Mutating a minibinder against an Emcibacter Hpt domain-containing protein

Target sequence: MHHNSKKLDTDQLEQMLGGVNKTQVAPIVEELFRDFSERRAILAAAIQDRDYKSCRIQAHSLKSLSQTFGFEALNQLARKLEEACRNNDDRDIEQIAQGVFDLMGASKEALTLYLAEKGR

Starting binder: MKKFKFPDTEDADEFRDLFVLFKKVLKRNNEEPTLELLTQILERAGEQLEDFELAEDFVEDLREAA

Co-folded model of the target and the binder:
């Protein structure tokens, strides 16, 4: 089976979840999704206001969360967004952020489908 | 727990994210985030990240803040 870019690295995800009580998996995932919704709103407002300090902060948090949960594609793009915000590169920031929003949605869907497949 | 903060370093990021998420889960379940529970969260993160020395540093910092 040929490898493509990963919306969800299931080995990394299972490494993170392996020490977590099974009854706590759903609450943790639900809280992650609430956190994503909040960060998406903050990031969108920061970009509209050209507040690249706030944008960089959100990109940094998304980089960390995506690494923890195995969202490899989101992690790579969040790293690029963080760098673009450091450079105040308006056009790159808007384009990369749209990709981040898309990957946040795709990563959520991939995680939801994976957990349903595993009976979680 | 007035003064406990994670350092702004890349190796602290995953610890901080897990710590924040687990604290929010406790609050949603109406559970008090006791020093014991927060210590267990940090120790579990150290096990997952295979960085027991850094986890131990954060547990010590947590206890100093308590």
């Amino acid at each position: 089976m040929h490898h493509n870019s990963k919306k969800l690295d299931t080995d990394q995800l299972e490494q993170m979840l392996g020490g977590v009580n099974k009854t706590q998996v759903a609450p943790i995932v639900e809280e992650l999704f609430r956190d994503f919704s909040e960060r998406r709103a903050i990031l969108a407002a920061a970009i509209q206001d050209r507040d690249y300090k706030s944008c960089r902060i959100q990109a940094h948090s998304l980089k960390s969360l995506s690494q923890t949960f195995g969202f490899e594609a989101l992690n790579q793009l969040a790293r690029k967004l963080e760098e673009a915000c450091r450079n105040n590169d308006d056009r790159d920031i808007e384009q990369i952020a749209q990709g981040v929003f898309d990957l946040m949605g795709a990563s959520k869907e991939a995680l939801t489908l994976y957990l349903a497949e595993k009976g979680r | 727990m007035k003064k406990f903060k994670f350092p702004d370093t890349e190796d602290a990021d995953e610890f901080r994210d897990l710590f924040v998420l687990f604290k929010k889960v406790l609050k949603r379940n109406n559970e008090e985030p006791t020093l014991e529970l927060l210590t267990q969260i940090l120790e579990r993160a150290g096990e997952q990240l295979e960085d027991f020395e850094l986890a131990e540093d954060f547990v010590e910092d947590l206890r100093e803040a308590a």

All structures and outcomes here are model predictions, and none has been measured experimentally.

1. The starting binder, the first baseline, has no reliable pose on the target. What does Gln40Met, in its second helix, do? Prediction: The mutation is neutral and is not kept. With methionine there is still no dependable pose from which to read contacts.

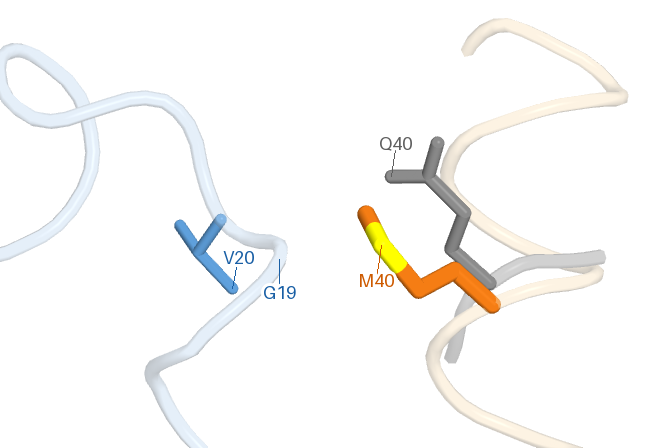
Gln40Met near target Gly19 and Val20, with the old side chain gray, the new one orange and target residues blue. These views use one predicted model apiece and draw its polar contacts as dashes; the text goes by what most predictions agree on, which may be fewer bonds.

2. What about Leu21Phe with Lys24Arg, in the first helix of the still unplaced binder? Prediction: The pair ranks far higher and becomes the baseline. Phe21 packs against target Ile28, Glu31, Leu32, Leu65 and Phe69, while Arg24 forms a salt bridge with target Glu31, despite the like charge of target Arg34 nearby. An aromatic ring on a largely hydrophobic patch, with a charge pair alongside, plausibly anchors the helix, though the separate contributions are unknown.

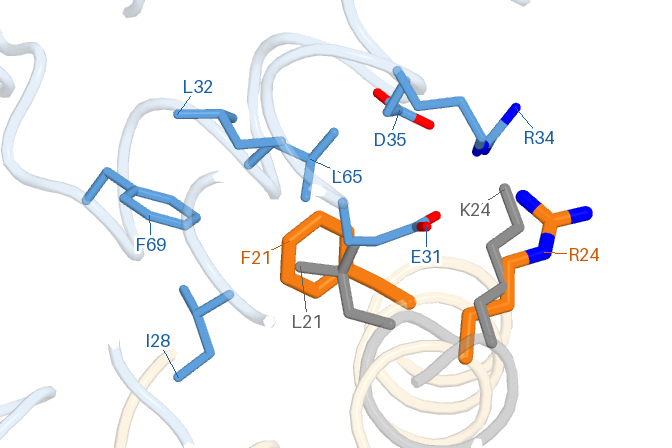
Leu21Phe and Lys24Arg with target Ile28, Glu31, Leu32, Leu65 and Phe69.

3. Binder loop residue Asn29 hydrogen-bonds to target Thr23 and rests against Thr23, Gln24 and Pro27. How does Asn29Ser fare? Prediction: It is beneficial and joins the baseline. Serine keeps only Pro27, but the pose shifts: binder Arg24 gains a salt bridge to target Asp35, and binder Leu37 reaches target Leu17. The smaller residue may let both helices settle better.

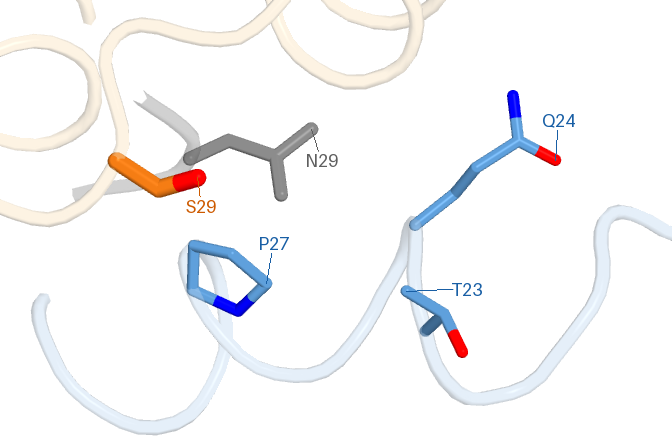
Asn29Ser with target Thr23, Gln24 and Pro27.

4. In the binder's second helix, Leu37 contacts target Leu17, Val20, Gln24, Val25 and Ile28, and Gln40 hydrogen-bonds to the backbone of target Met16 and Leu17. What follows from Leu37Trp with Gln40Trp? Prediction: The variant is expected to be a much weaker binder and is dropped. Trp40 lies against target Met16, Gly19 and Val20, but Trp37 finds no lasting contact, and the shifted pose breaks the bridge to target Asp35. The rings together are probably too bulky.

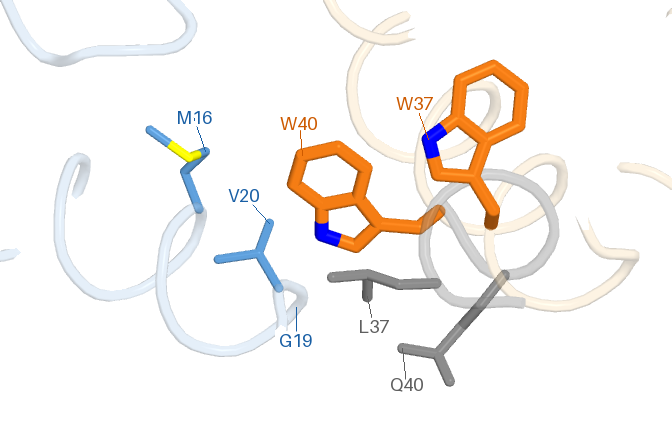
Leu37Trp and Gln40Trp with target Met16, Gly19 and Val20.

5. Binder Phe22 grazes target Phe69, and binder Val25 sits against target Pro27, Ile28 and Glu31. What do Phe22Trp and Val25Glu do? Prediction: They rank far lower, with no reliable pose, and are discarded. Glutamate beside target Glu31 could be repelled, though the larger tryptophan may also interfere.

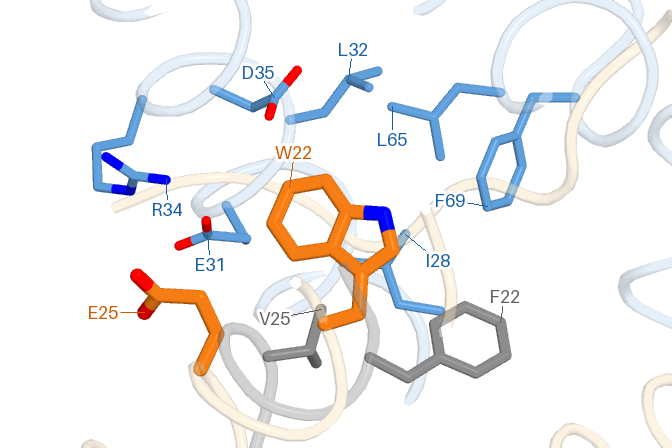
Phe22Trp and Val25Glu with target Ile28, Glu31 and Phe69.

6. Binder Phe21 now touches target Ile28, Glu31, Leu32, Asp35, Leu65 and Phe69. What is the effect of Phe21Gly? Prediction: It is strongly deleterious, and the baseline stands. This mutation alone abolishes the defined pose, which supports Phe21 as an anchor. Glycine removes the packing surface and may also loosen the helix.

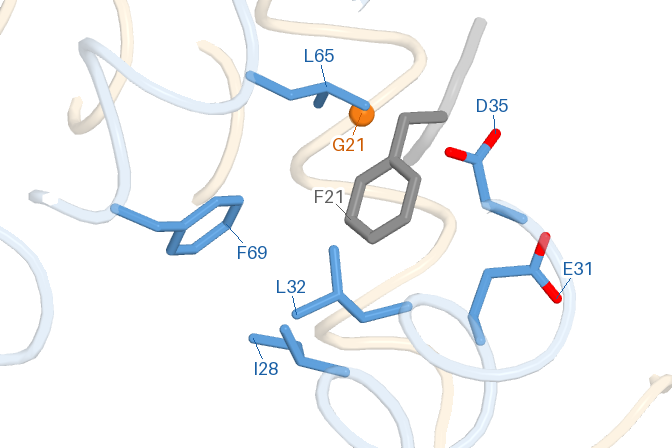
Phe21Gly with target Ile28, Leu32, Leu65 and Phe69.

7. Leu18, in the binder's first helix, leans on target Thr68, and binder Ser29 on target Pro27. How do Leu18Pro and Ser29Arg compare? Prediction: The pair is computed to be highly unfavorable and is rejected. No dependable pose remains. Proline probably distorts the helix, and arginine may crowd the loop.

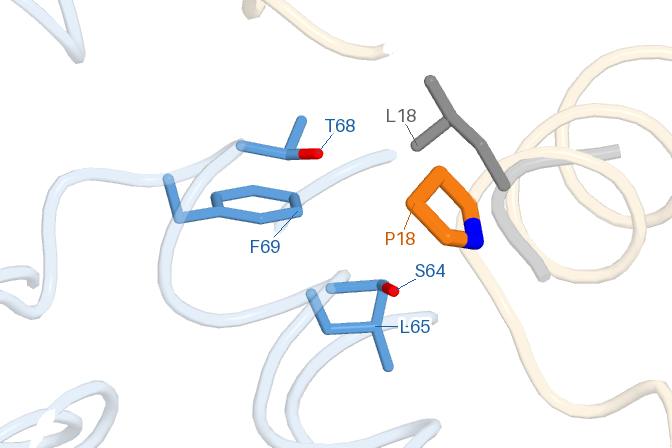
Leu18Pro with target Ser64, Leu65, Thr68 and Phe69.

8. With binder Leu18 on target Thr68 and binder Phe21 on the hydrophobic patch, what do Leu18Met and Phe21His bring? Prediction: Predicted binding is much weaker, so neither is kept. The binder cannot be placed reliably. Histidine's smaller, polar ring probably suits the patch poorly, but methionine may share the blame.

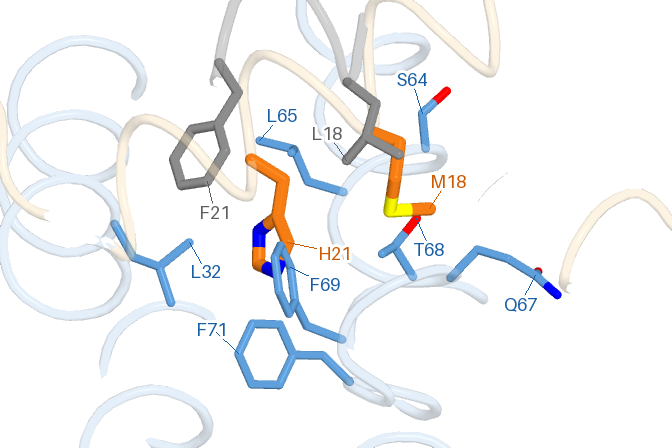
Leu18Met and Phe21His with target Leu32, Leu65, Thr68 and Phe69.

9. Binder Leu38, in the second helix, rests on target Ile28. What happens if Leu38Phe accompanies Leu18Val, at the contact with target Thr68? Prediction: The variant ranks far lower and is set aside. Val18 only brushes target Ser64, Leu65 and Thr68, and Phe38 has no stable contact. The pose moves, costing binder Asp17 its hydrogen bond to target Ser64. Changing side-chain size on both helices may spoil their joint fit.

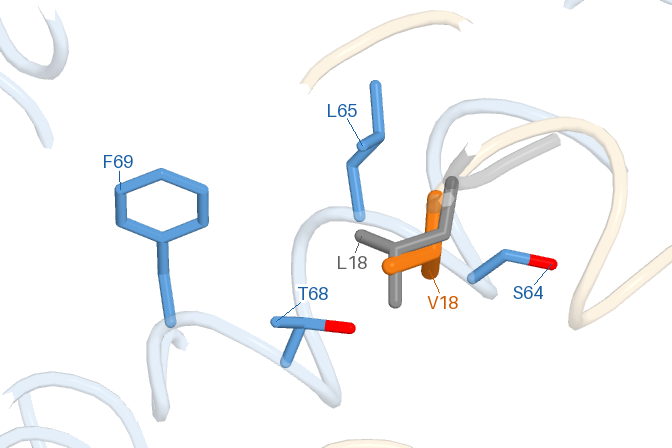
Leu18Val with target Ser64, Leu65, Thr68 and Phe69.

10. Binder Leu18 meets target Thr68, while binder Leu37 spans target Leu17, Val20, Gln24, Val25 and Ile28. What about Leu18Ile with Leu37Ala? Prediction: The pair is strongly deleterious and is dropped. Ile18 still packs on Thr68, but Ala37 retains only Val20 and Gln24. Lost hydrophobic packing at position 37 is the likelier cause.

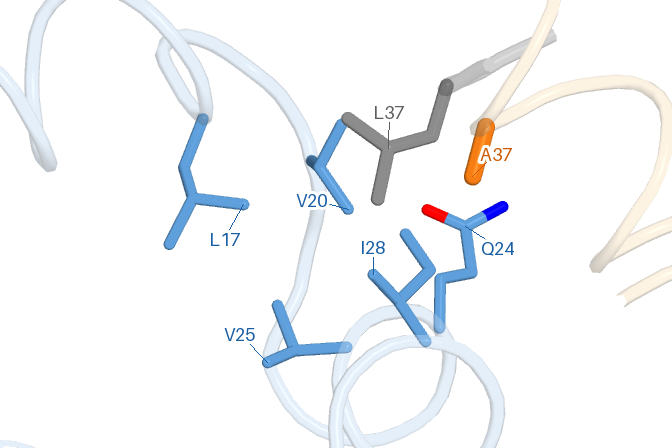
Leu37Ala with target Leu17, Val20, Gln24, Val25 and Ile28.

11. In the binder's first helix, Glu14 skims target Ser64, and Arg24 lies against target Glu31 and pairs with Asp35, near target Arg34 and Arg39. How do Glu14Asn and Arg24Tyr fare? Prediction: A much weaker binder is expected, and the baseline stays. The pose becomes uncertain. Tyrosine cannot form the salt bridge, which may matter more than the marginal contact at position 14.

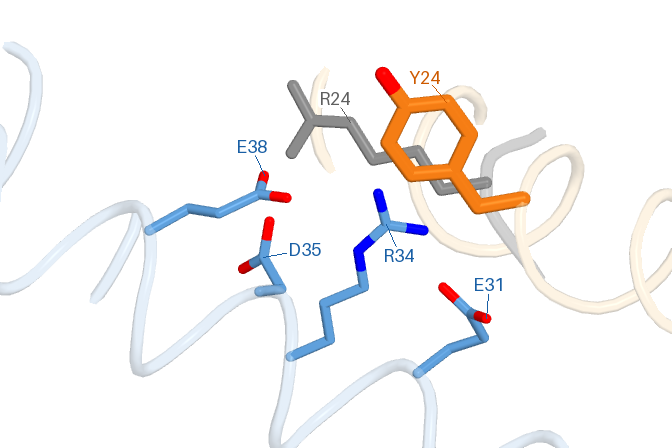
Arg24Tyr with target Glu31, Arg34, Asp35 and Glu38.

12. Binder Val25 contacts target Pro27, Ile28 and Glu31, and binder Leu38 shares that Ile28. What do Val25Lys and Leu38Gln do? Prediction: They are computed to be very unfavorable and are not adopted. No reliable pose emerges. Both put polar groups where nonpolar side chains covered Ile28, a loss that any attraction between lysine and Glu31 apparently cannot offset.

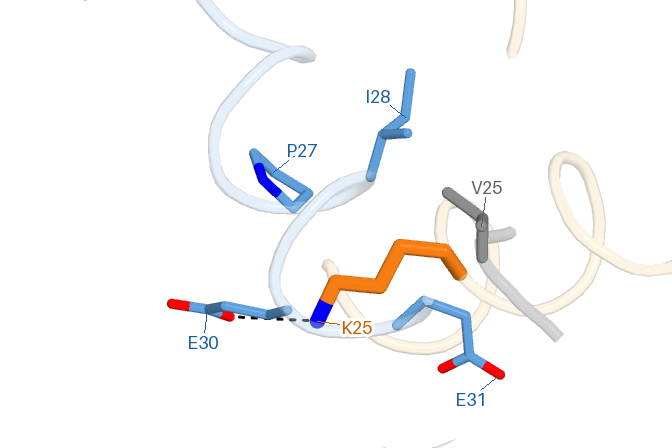
Val25Lys with target Pro27, Ile28, Glu30 and Glu31.

13. Binder loop residue Asn30 has no lasting target contact, while Ile41, in the second helix, touches target Met16. What comes of Asn30Pro with Ile41Val? Prediction: Predicted binding is stronger, and both enter the baseline. Pro30 also stays off the target and Val41 keeps Met16. Binder Arg28 trades packing on target Glu30 and Glu31 for Arg34. These contacts do not clearly explain the gain; a stiffer loop or a better fit for valine could contribute.

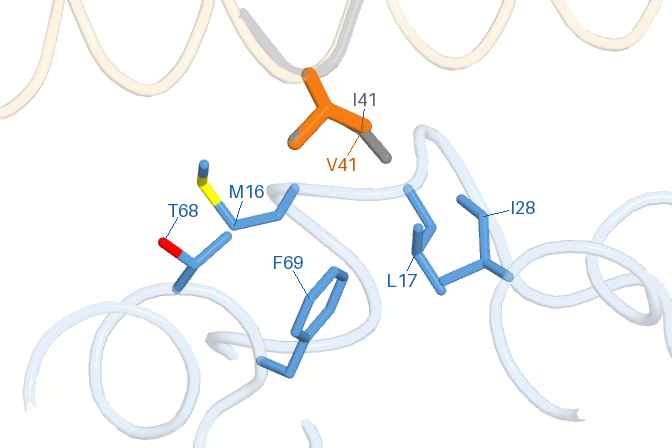
Ile41Val with target Met16, Leu17, Ile28, Thr68 and Phe69.

14. Binder loop residue Pro7 makes no consistent target contact, and binder Leu18 still meets target Thr68. What is the effect of Pro7Glu with Leu18Ile? Prediction: The pair ranks about the same, leaving the baseline unchanged. Glu7 stays clear of the target, Ile18 lightly touches target Leu65 and Thr68, and binder Asp17 loses a hydrogen bond to target Ser61. Isoleucine seems tolerated, which further implicates Leu37Ala in trial 10.

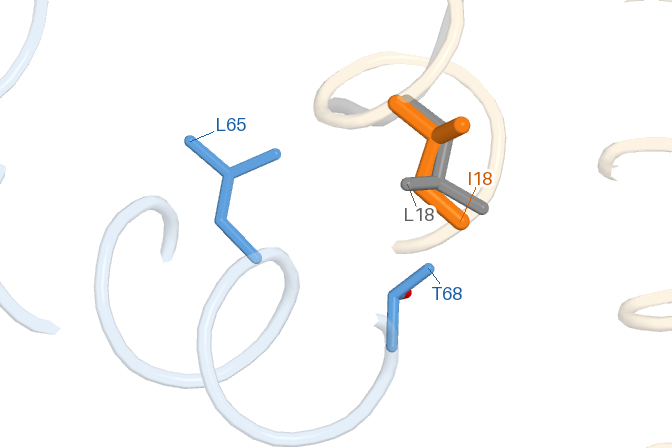
Leu18Ile with target Leu65 and Thr68.

15. Neither Lys23, in the binder's first helix, nor Gln40 holds a steady target contact in this baseline. How do Lys23Val and Gln40Met compare? Prediction: They rank far lower and are discarded. Neither new residue engages the target, yet the pose shifts and binder Asp17 loses hydrogen bonds to target His60 and Ser64. Direct contacts offer no explanation; the binder's own helix packing may change.

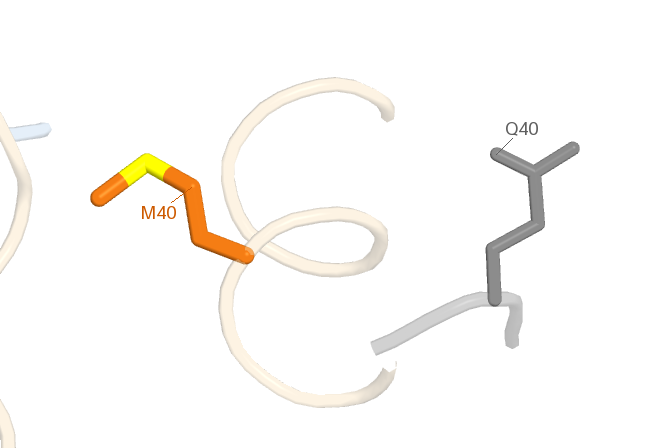
Gln40Met, with no target residue close enough to be drawn.

16. Ala45, in the binder's second helix, just reaches target Met16. What does Ala45Leu do? Prediction: It is strongly deleterious and is not kept. Leu45 makes no stable target contact, binder Asp17 loses its hydrogen bond to target His60, and binder Leu37 parts from target Val25. Leucine may be too large for this spot, though the contacts do not show how.

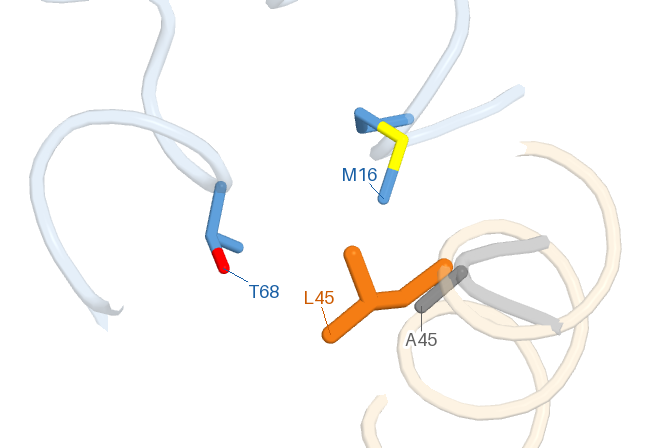
Ala45Leu with target Met16 and Thr68.

The best design is the baseline from trial 13, carrying Leu21Phe, Lys24Arg, Asn29Ser, Asn30Pro and Ile41Val. It ranks far above the start, and its interface is confidently predicted.

Final binder: MKKFKFPDTEDADEFRDLFVFFKRVLKRSPEEPTLELLTQVLERAGEQLEDFELAEDFVEDLREAA

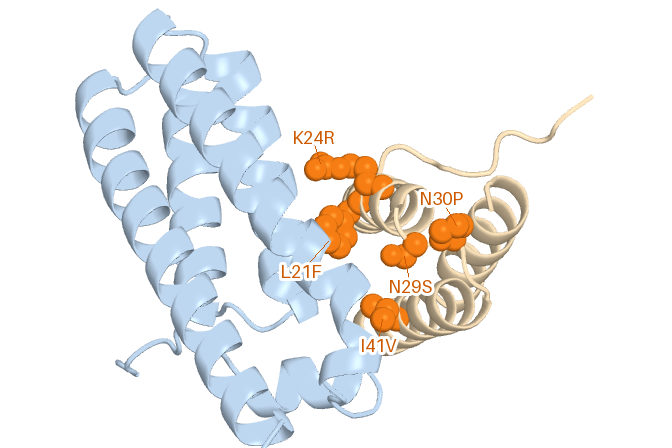
The final complex, with the target pale blue, the binder pale orange and side chains that differ from the start as orange spheres.

The predictions favor a hydrophobic center formed by two binder helices. On the first, Phe21 covers target Leu32, Leu65 and Phe69, leucine or isoleucine at 18 meets target Thr68, and Val25 rests on target Pro27 and Ile28. On the second, Leu37 packs against target Leu17, Val25 and Ile28, Leu38 against Ile28, and Val41 against Met16.

Around that center, the favored design uses polar partners. Binder Arg24 pairs with target Glu31 and Asp35, and binder Arg28 with Glu31. Binder Asp17 hydrogen-bonds to target His60, Ser61 and Ser64, binder Arg44 to the backbone of target Met16, and binder Gln48 to target Gln12. Serine is preferred to asparagine at loop position 29.

The predictions argue most directly against removing the ring at binder position 21 or placing leucine at 45. With less certainty, since these mutations came in pairs, they disfavor proline at 18, histidine at 21, loss of the positive charge at 24, charged residues at 25, much larger or smaller residues at 37, and aromatic or polar residues at 38.